Designing a minibinder against a Rhodobacterales acyloxyacyl hydrolase

An arginine on a target loop, flanked by two aspartates, marks one end of this binding site. From there, a largely nonpolar stretch of strands runs to another pair of arginines. The target is an acyloxyacyl hydrolase from Rhodobacterales, possibly a single domain of it, and the binder has 82 residues. All structures here are models, so every effect on binding is a prediction rather than a measurement.

Target sequence: MRILIILVLLLAGSAHAQERYFGVVIGSAHIGNDALNNFNPGLSYGMRWERRPGTEWHLEGGVFHNSYEEVSPFVIVGIHIPLFTLGRAEIRGGVSTGLGYYRTLAIDLKDDYGIPNIGGYLPLASATLSARMGDTDFRLTTVPPDRDTTAIFNFSIARKF

Starting binder sequence: SLYDLDPIDLALIKVAIPTWGYWSVVMFLIREYREEVKEIKMKNPDKKDPKTKEEIKKVKKEFKKIIKEVQDLYVEMLEKLA

Structure prediction before any mutation:
Amino acid sequence: MRILIILVLLLAGSAHAQERYFGVVIGSAHIGNDALNNFNPGLSYGMRWERRPGTEWHLEGGVFHNSYEEVSPFVIVGIHIPLFTLGRAEIRGGVSTGLGYYRTLAIDLKDDYGIPNIGGYLPLASATLSARMGDTDFRLTTVPPDRDTTAIFNFSIARKF
Amino acid sequence: SLYDLDPIDLALIKVAIPTWGYWSVVMFLIREYREEVKEIKMKNPDKKDPKTKEEIKKVKKEFKKIIKEVQDLYVEMLEKLA
């Protein structure tokens, strides 16, 4: 039921898309292990629309360079709300879920721990805190910790066009 | 909360939060397993010792069982929401 509801909302959102945007991941931080590579660049494209007053859904897809130095295609859907205003910026928060391709990690997790995947794709979850200034969102996104870190943060910029 | 979310908005959150929790728990378990194996290897410098290999195999089997239970709970939570 909920998976079907999510698919219907994705289709309805695509038909009623309000704004397109392009995103670039600038950098990342891996807390709890200073030896890890913080260079995880990415590009994304998304659609966002206000489903209800004060509630914005994002459908975003893209690619990034993962910790195994592999290209990871991904698709996520998220819900974002305004929290407060700070000067010229509207501070916003959101959570997202979806699928991401992790060839090496998916193989390792299945072979070593029996964790399933779908053609190398794994479920994703993230939380985002962002500052919207005009057409531009400055985004700080966190994801669940990986095997070698306590916390992971990504900084990205998204701009509607 | 600061905002009223309807059931459709909440459905997305009800998928995202368990997915976050699933990975957090699984990755924590994998880190604990790796630390335990590292400690076993440090206590016995002979890496080819059959007793060391058997101890590691036993620990791996225990962690795989726990991870499978976590995986099964995650799937069950998603099925209830679907």

The binder's first helix lies along the site, preceded by a short loop, while its second helix reaches the target around Tyr113. Each candidate is made from, and compared with, the current lead, which is initially the starting design.

Candidate 1. With isoleucine in place of binder Asp9 and glutamine in place of Arg31, the design ranks far lower. Asp9 forms a salt bridge with target Arg51 and a hydrogen bond with Trp57, while binder Arg31 bonds to the backbone of target Asp146 and Thr149. The mutant cannot be placed reliably on the target. Losing polar anchors at both ends of the helix is a plausible cause, though their effects cannot be separated.

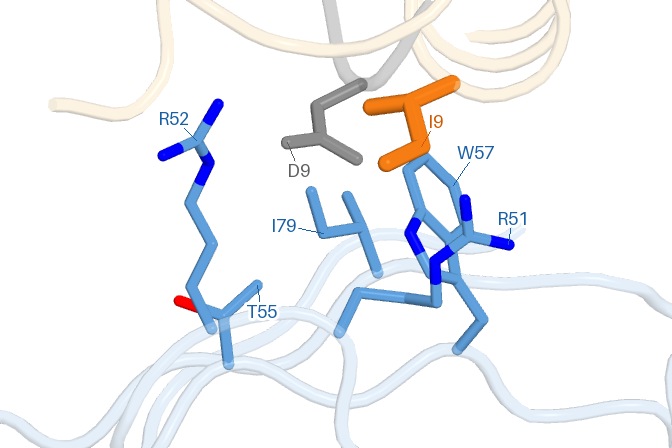
Isoleucine in place of binder Asp9 near target Arg51, Arg52 and Trp57, with the old side chain gray, the new one orange and target residues blue. Each close-up shows one of several predicted models, with close polar atoms joined by dashes; the text counts only contacts that most of the models share.

Candidate 2. Leucine in place of binder Trp20 gives a poorer predicted binder. Leucine retains target Ala125, Ser126 and Pro144 but misses Thr142 and Val143, which the indole reaches. This broad patch seems to need more than a medium-sized hydrophobic group.

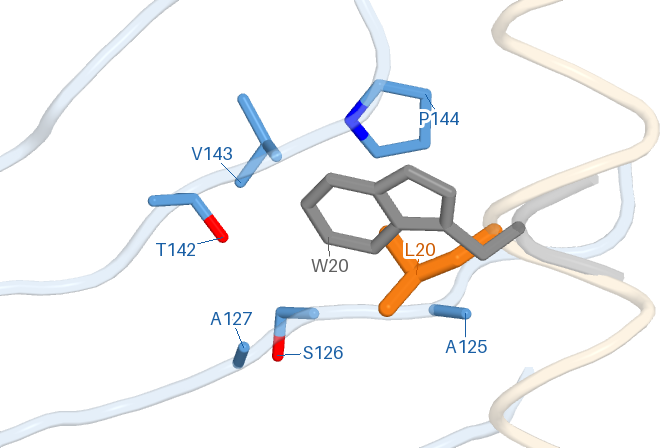
Leucine in place of binder Trp20, with target Ala125, Ser126, Thr142, Val143 and Pro144.

Candidate 3. Serine in place of binder Ala16, together with lysine in place of Met27, ranks much lower. Serine still meets target Val95. Lysine keeps Pro145 and bonds to the Thr150 backbone, but gives up methionine's contacts with Asp146 and Arg147. Binder Arg31 also loses its bond to target Asp146. A hydroxyl on a nonpolar surface and a positive charge near target Arg147 could each be costly.

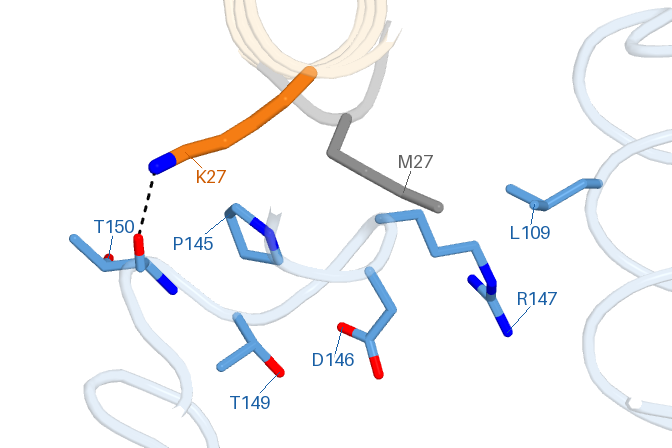
Lysine in place of binder Met27, beside target Pro145, Asp146, Arg147 and Thr150.

Candidate 4. Glutamate in place of binder Thr19 and tryptophan in place of Ile30 make a far poorer predicted binder. Glutamate bonds to target Thr97 but leaves Pro123 and Leu124. Tryptophan keeps Tyr113 and Arg147, adds Leu105 and Asp108, and bonds to Asp112, yet binder Arg31 loses its bond to target Asp146. The new contacts may fail to repay a partly buried charge or a displaced loop; neither mutation is tested alone.

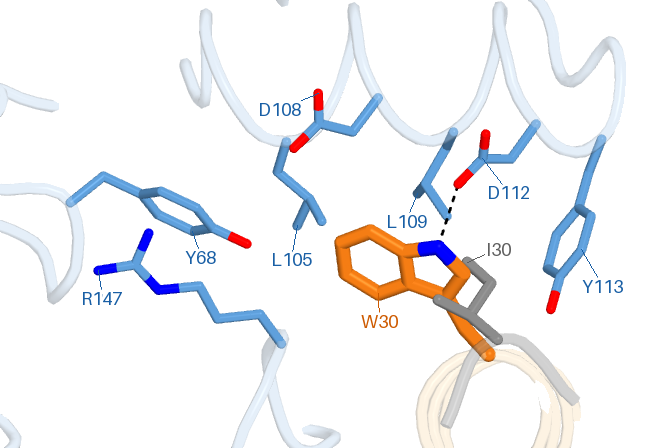
Tryptophan in place of binder Ile30, among target Leu105, Asp108, Asp112, Tyr113 and Arg147.

Candidate 5. The design with tryptophan in place of binder Tyr3 and glutamine in place of Lys68 ranks higher. Tryptophan trades tyrosine's bond to the target Pro82 backbone for contact with Leu83, while keeping Ile81. Glutamine grazes target Tyr113 and Gly114, whereas lysine has no lasting partner. Either the wider nonpolar contact or the neutral amide could help. Both mutations carry forward in the current lead.

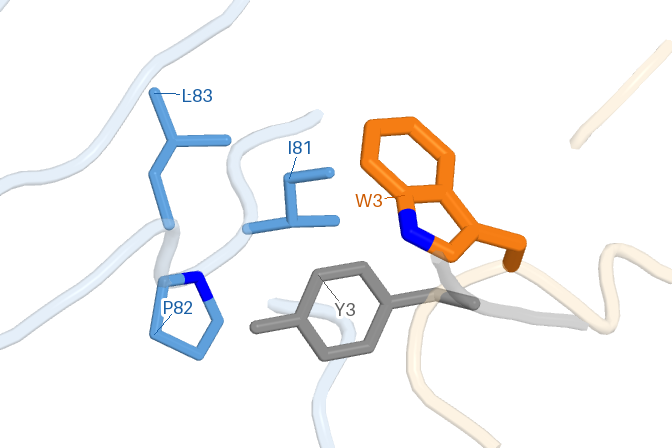
Tryptophan in place of binder Tyr3, with target Ile81, Pro82 and Leu83.

Candidate 6. Glutamine in place of binder Asp6 lowers the ranking. It still rests against target Arg52, but aspartate's salt bridges to Arg51 and Arg52 disappear, and binder Ile8 slips away from target Arg51. A neutral amide apparently cannot replace a negative charge beside these arginines.

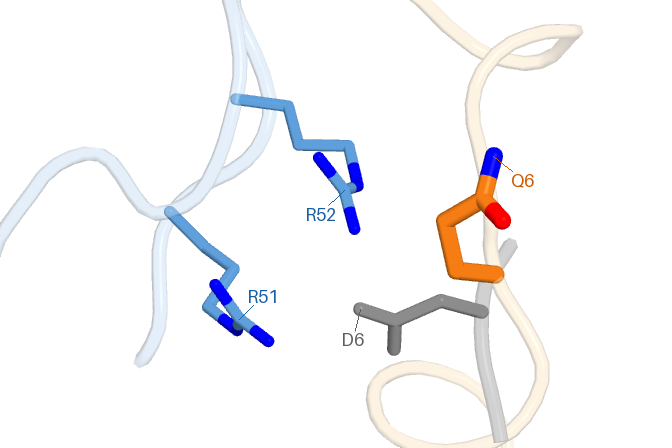
Glutamine in place of binder Asp6, next to target Arg51 and Arg52.

Candidate 7. A poorer predicted binder results from leucine in place of binder Ala16. Leucine adds target Ser96 to alanine's contact with Val95, but binder Ile13 loses target Ile79, and binder Lys60 loses its salt bridge to target Asp112. The extra bulk may keep the helix from seating closely.

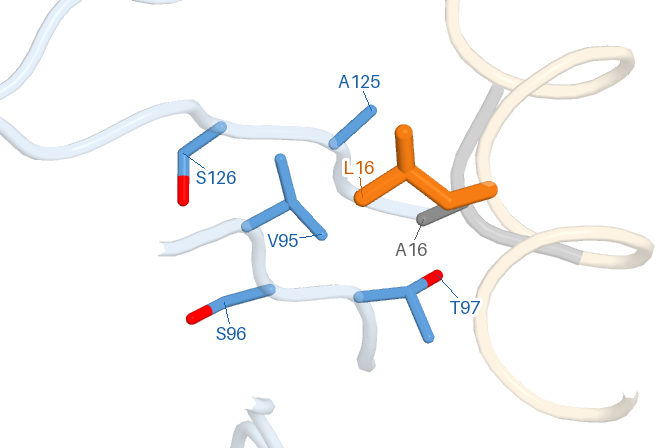
Leucine in place of binder Ala16, facing target Val95, Ser96 and Thr97.

Candidate 8. Phenylalanine in place of binder Arg31 ranks far below the current lead. Arginine bonds to the target Asp146 backbone and lies against Arg147, whereas the ring finds no persistent partner. Binder Ile30 also loses target Arg147, and binder Trp20 loses target Thr142. A rigid ring with no hydrogen-bond donor seems ill suited to this polar loop.

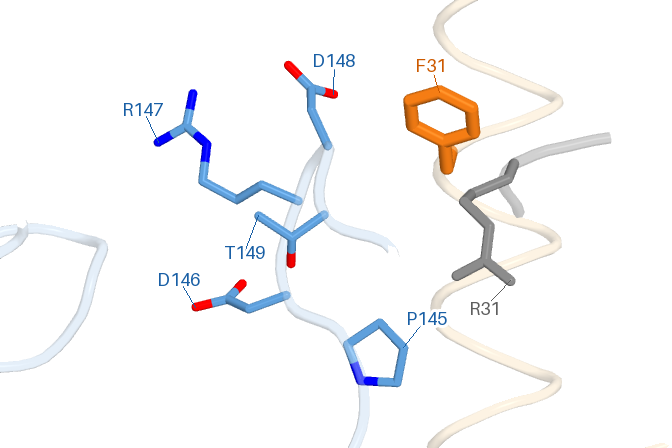
Phenylalanine in place of binder Arg31, by the target loop from Pro145 to Thr149.

Candidate 9. With alanine in place of binder Arg31, the design ranks lower. The backbone bond is gone, and only a faint contact with target Arg147 remains. The penalty is smaller than with phenylalanine, suggesting that losing arginine's interactions has one cost and disturbing its neighbors adds another.

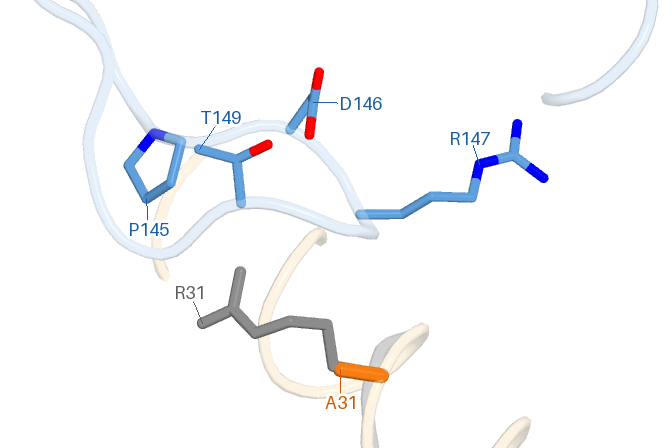
Alanine in place of binder Arg31, near target Asp146, Arg147 and Thr149.

Candidate 10. Glutamine in place of binder Leu5 yields a poorer predicted binder. Leucine only brushes target Thr55 and Ile79, and glutamine makes no stable contact. Binder Asp4 also loses its backbone hydrogen bond to target Arg52, so leucine may help position this loop.

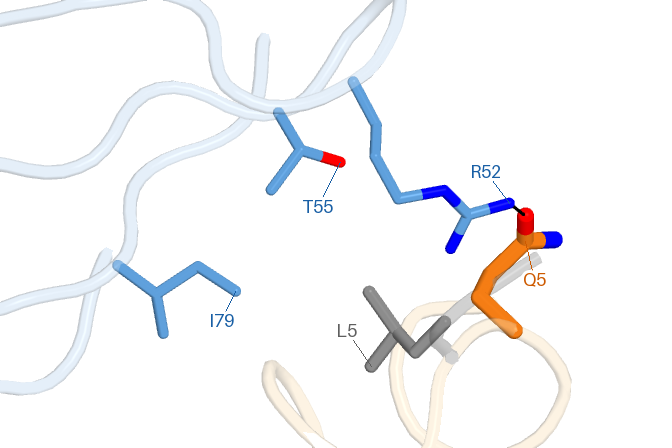
Glutamine in place of binder Leu5, with target Arg52, Thr55 and Ile79.

Candidate 11. Tyrosine in place of binder Ser1 ranks lower. Serine skims target Pro53, while tyrosine settles against Pro82, and binder Leu2 gains contact with target Ile81. These contacts do not explain the decline.

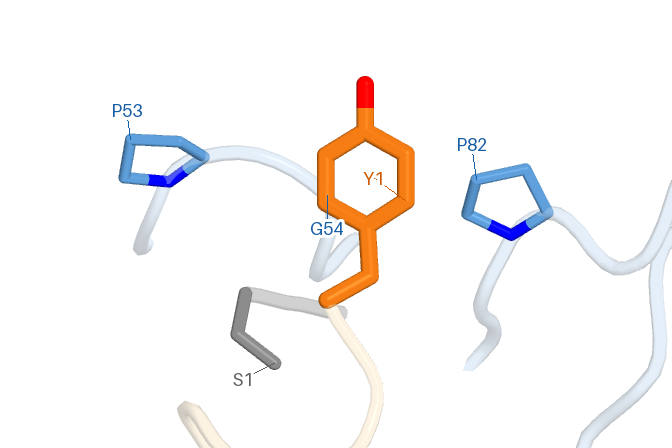
Tyrosine in place of binder Ser1, near target Pro53, Gly54 and Pro82.

Candidate 12. Glutamate in place of binder Tyr33 makes a better predicted binder. It preserves contact with target Tyr113 and adds a hydrogen bond to it, an apt pairing for a carboxylate and a phenol. Binder Met27 gains target Leu105, and binder Arg31 bonds to the target Thr149 backbone. These gains appear to outweigh the lost salt bridge between binder Lys60 and target Asp112. The mutation joins the current lead.

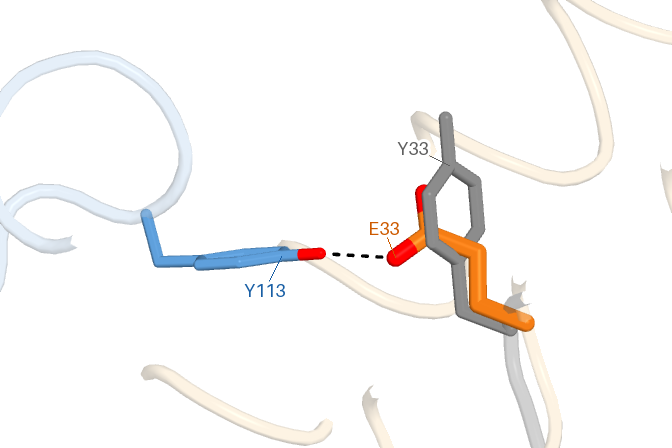
Glutamate in place of binder Tyr33, beside target Tyr113.

Candidate 13. Proline in place of binder Leu2 and glutamate in place of Asp9 leave the ranking about level. Proline keeps target Ile81 and adds Gly54. Glutamate preserves the salt bridges to target Arg51 and Arg52 and the bond to Trp57, although binder Ile8 and Ile13 lose some packing. Either acid seems workable here, unless the mutations offset each other. Neither is carried forward.

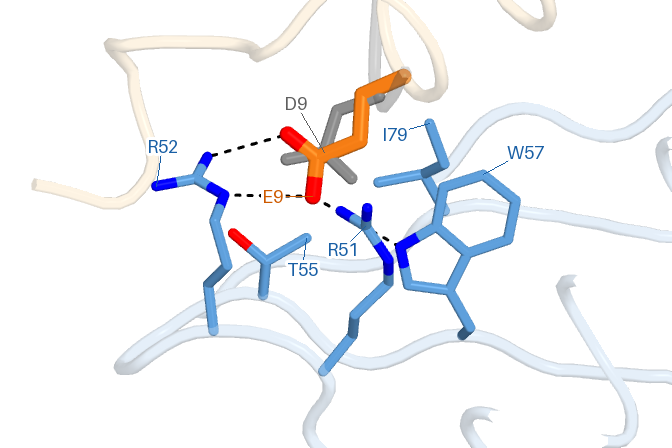
Glutamate in place of binder Asp9, with target Arg51, Arg52, Trp57 and Ile79.

Candidate 14. The combination of histidine in place of binder Trp23 and glutamine in place of Ala82 ranks lower. Tryptophan spans target Leu109, Leu122, Pro123 and Pro144 and bonds to the Pro123 backbone; histidine keeps only Pro144. The terminal glutamine makes just a glancing contact with target Arg2, so the smaller ring is the likelier cause.

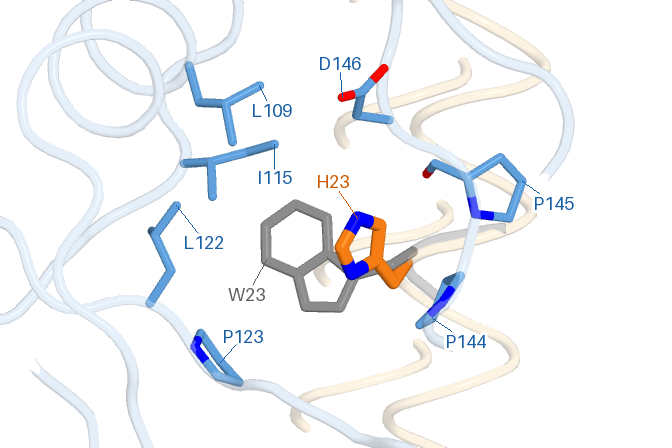
Histidine in place of binder Trp23, among target Leu109, Leu122, Pro123 and Pro144.

Candidate 15. On its own, histidine in place of binder Trp23 is a poorer predicted binder. Again it reaches only target Pro144, and this mutation alone suffices to lower the ranking. The leucine- and proline-lined pocket appears to need the indole's size and perhaps its hydrogen bond.

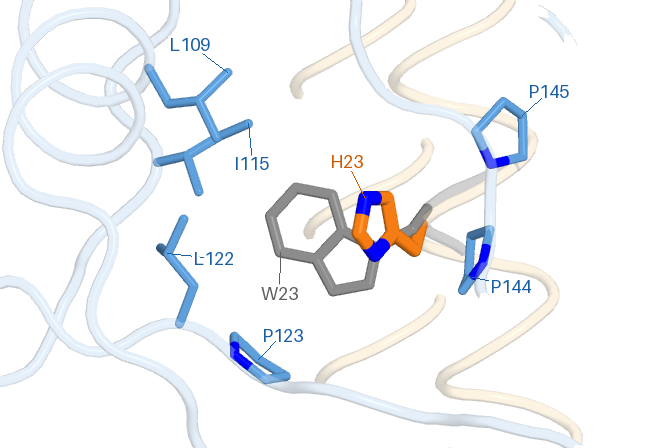
Histidine in place of binder Trp23, with target Leu109, Leu122, Pro123 and Pro144.

Candidate 12 is the best design overall and ranks above the start, carrying tryptophan in place of Tyr3, glutamine in place of Lys68 and glutamate in place of Tyr33. In its confidently modeled interface, binder Gln68 bonds to the target Tyr113 backbone, while binder Trp3 is not among the steady contacts.

Final binder sequence: SLWDLDPIDLALIKVAIPTWGYWSVVMFLIREEREEVKEIKMKNPDKKDPKTKEEIKKVKKEFKKIIQEVQDLYVEMLEKLA

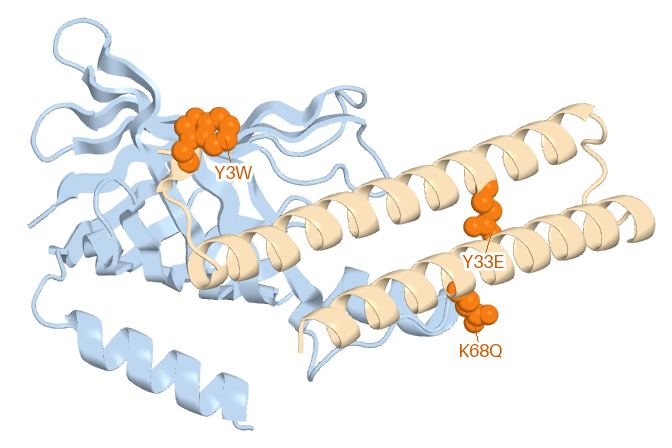
The final complex, with the target pale blue, the binder pale orange and side chains that differ from the start as orange spheres.

The predictions favor a binder with a hydrophobic middle and polar anchors at both ends. Acids at binder positions 6 and 9 complement target Arg51 and Arg52. Binder Leu12 and a small Ala16 lie against the strands, while Trp20 and Trp23 cover the surface around target Pro123 and Pro144. Binder Arg31 holds the backbone of the target's Asp146 loop, with Met27 and Ile30 alongside, and binder Glu33 hydrogen-bonds to target Tyr113.

The models disfavor shrinking binder Trp20 or Trp23, neutralizing Asp6, replacing Arg31, enlarging Ala16 to leucine, making Leu5 polar or putting tyrosine at position 1. Charges at binder positions 19 and 27 and extra bulk at 30 also look risky, though that evidence comes only from paired mutations.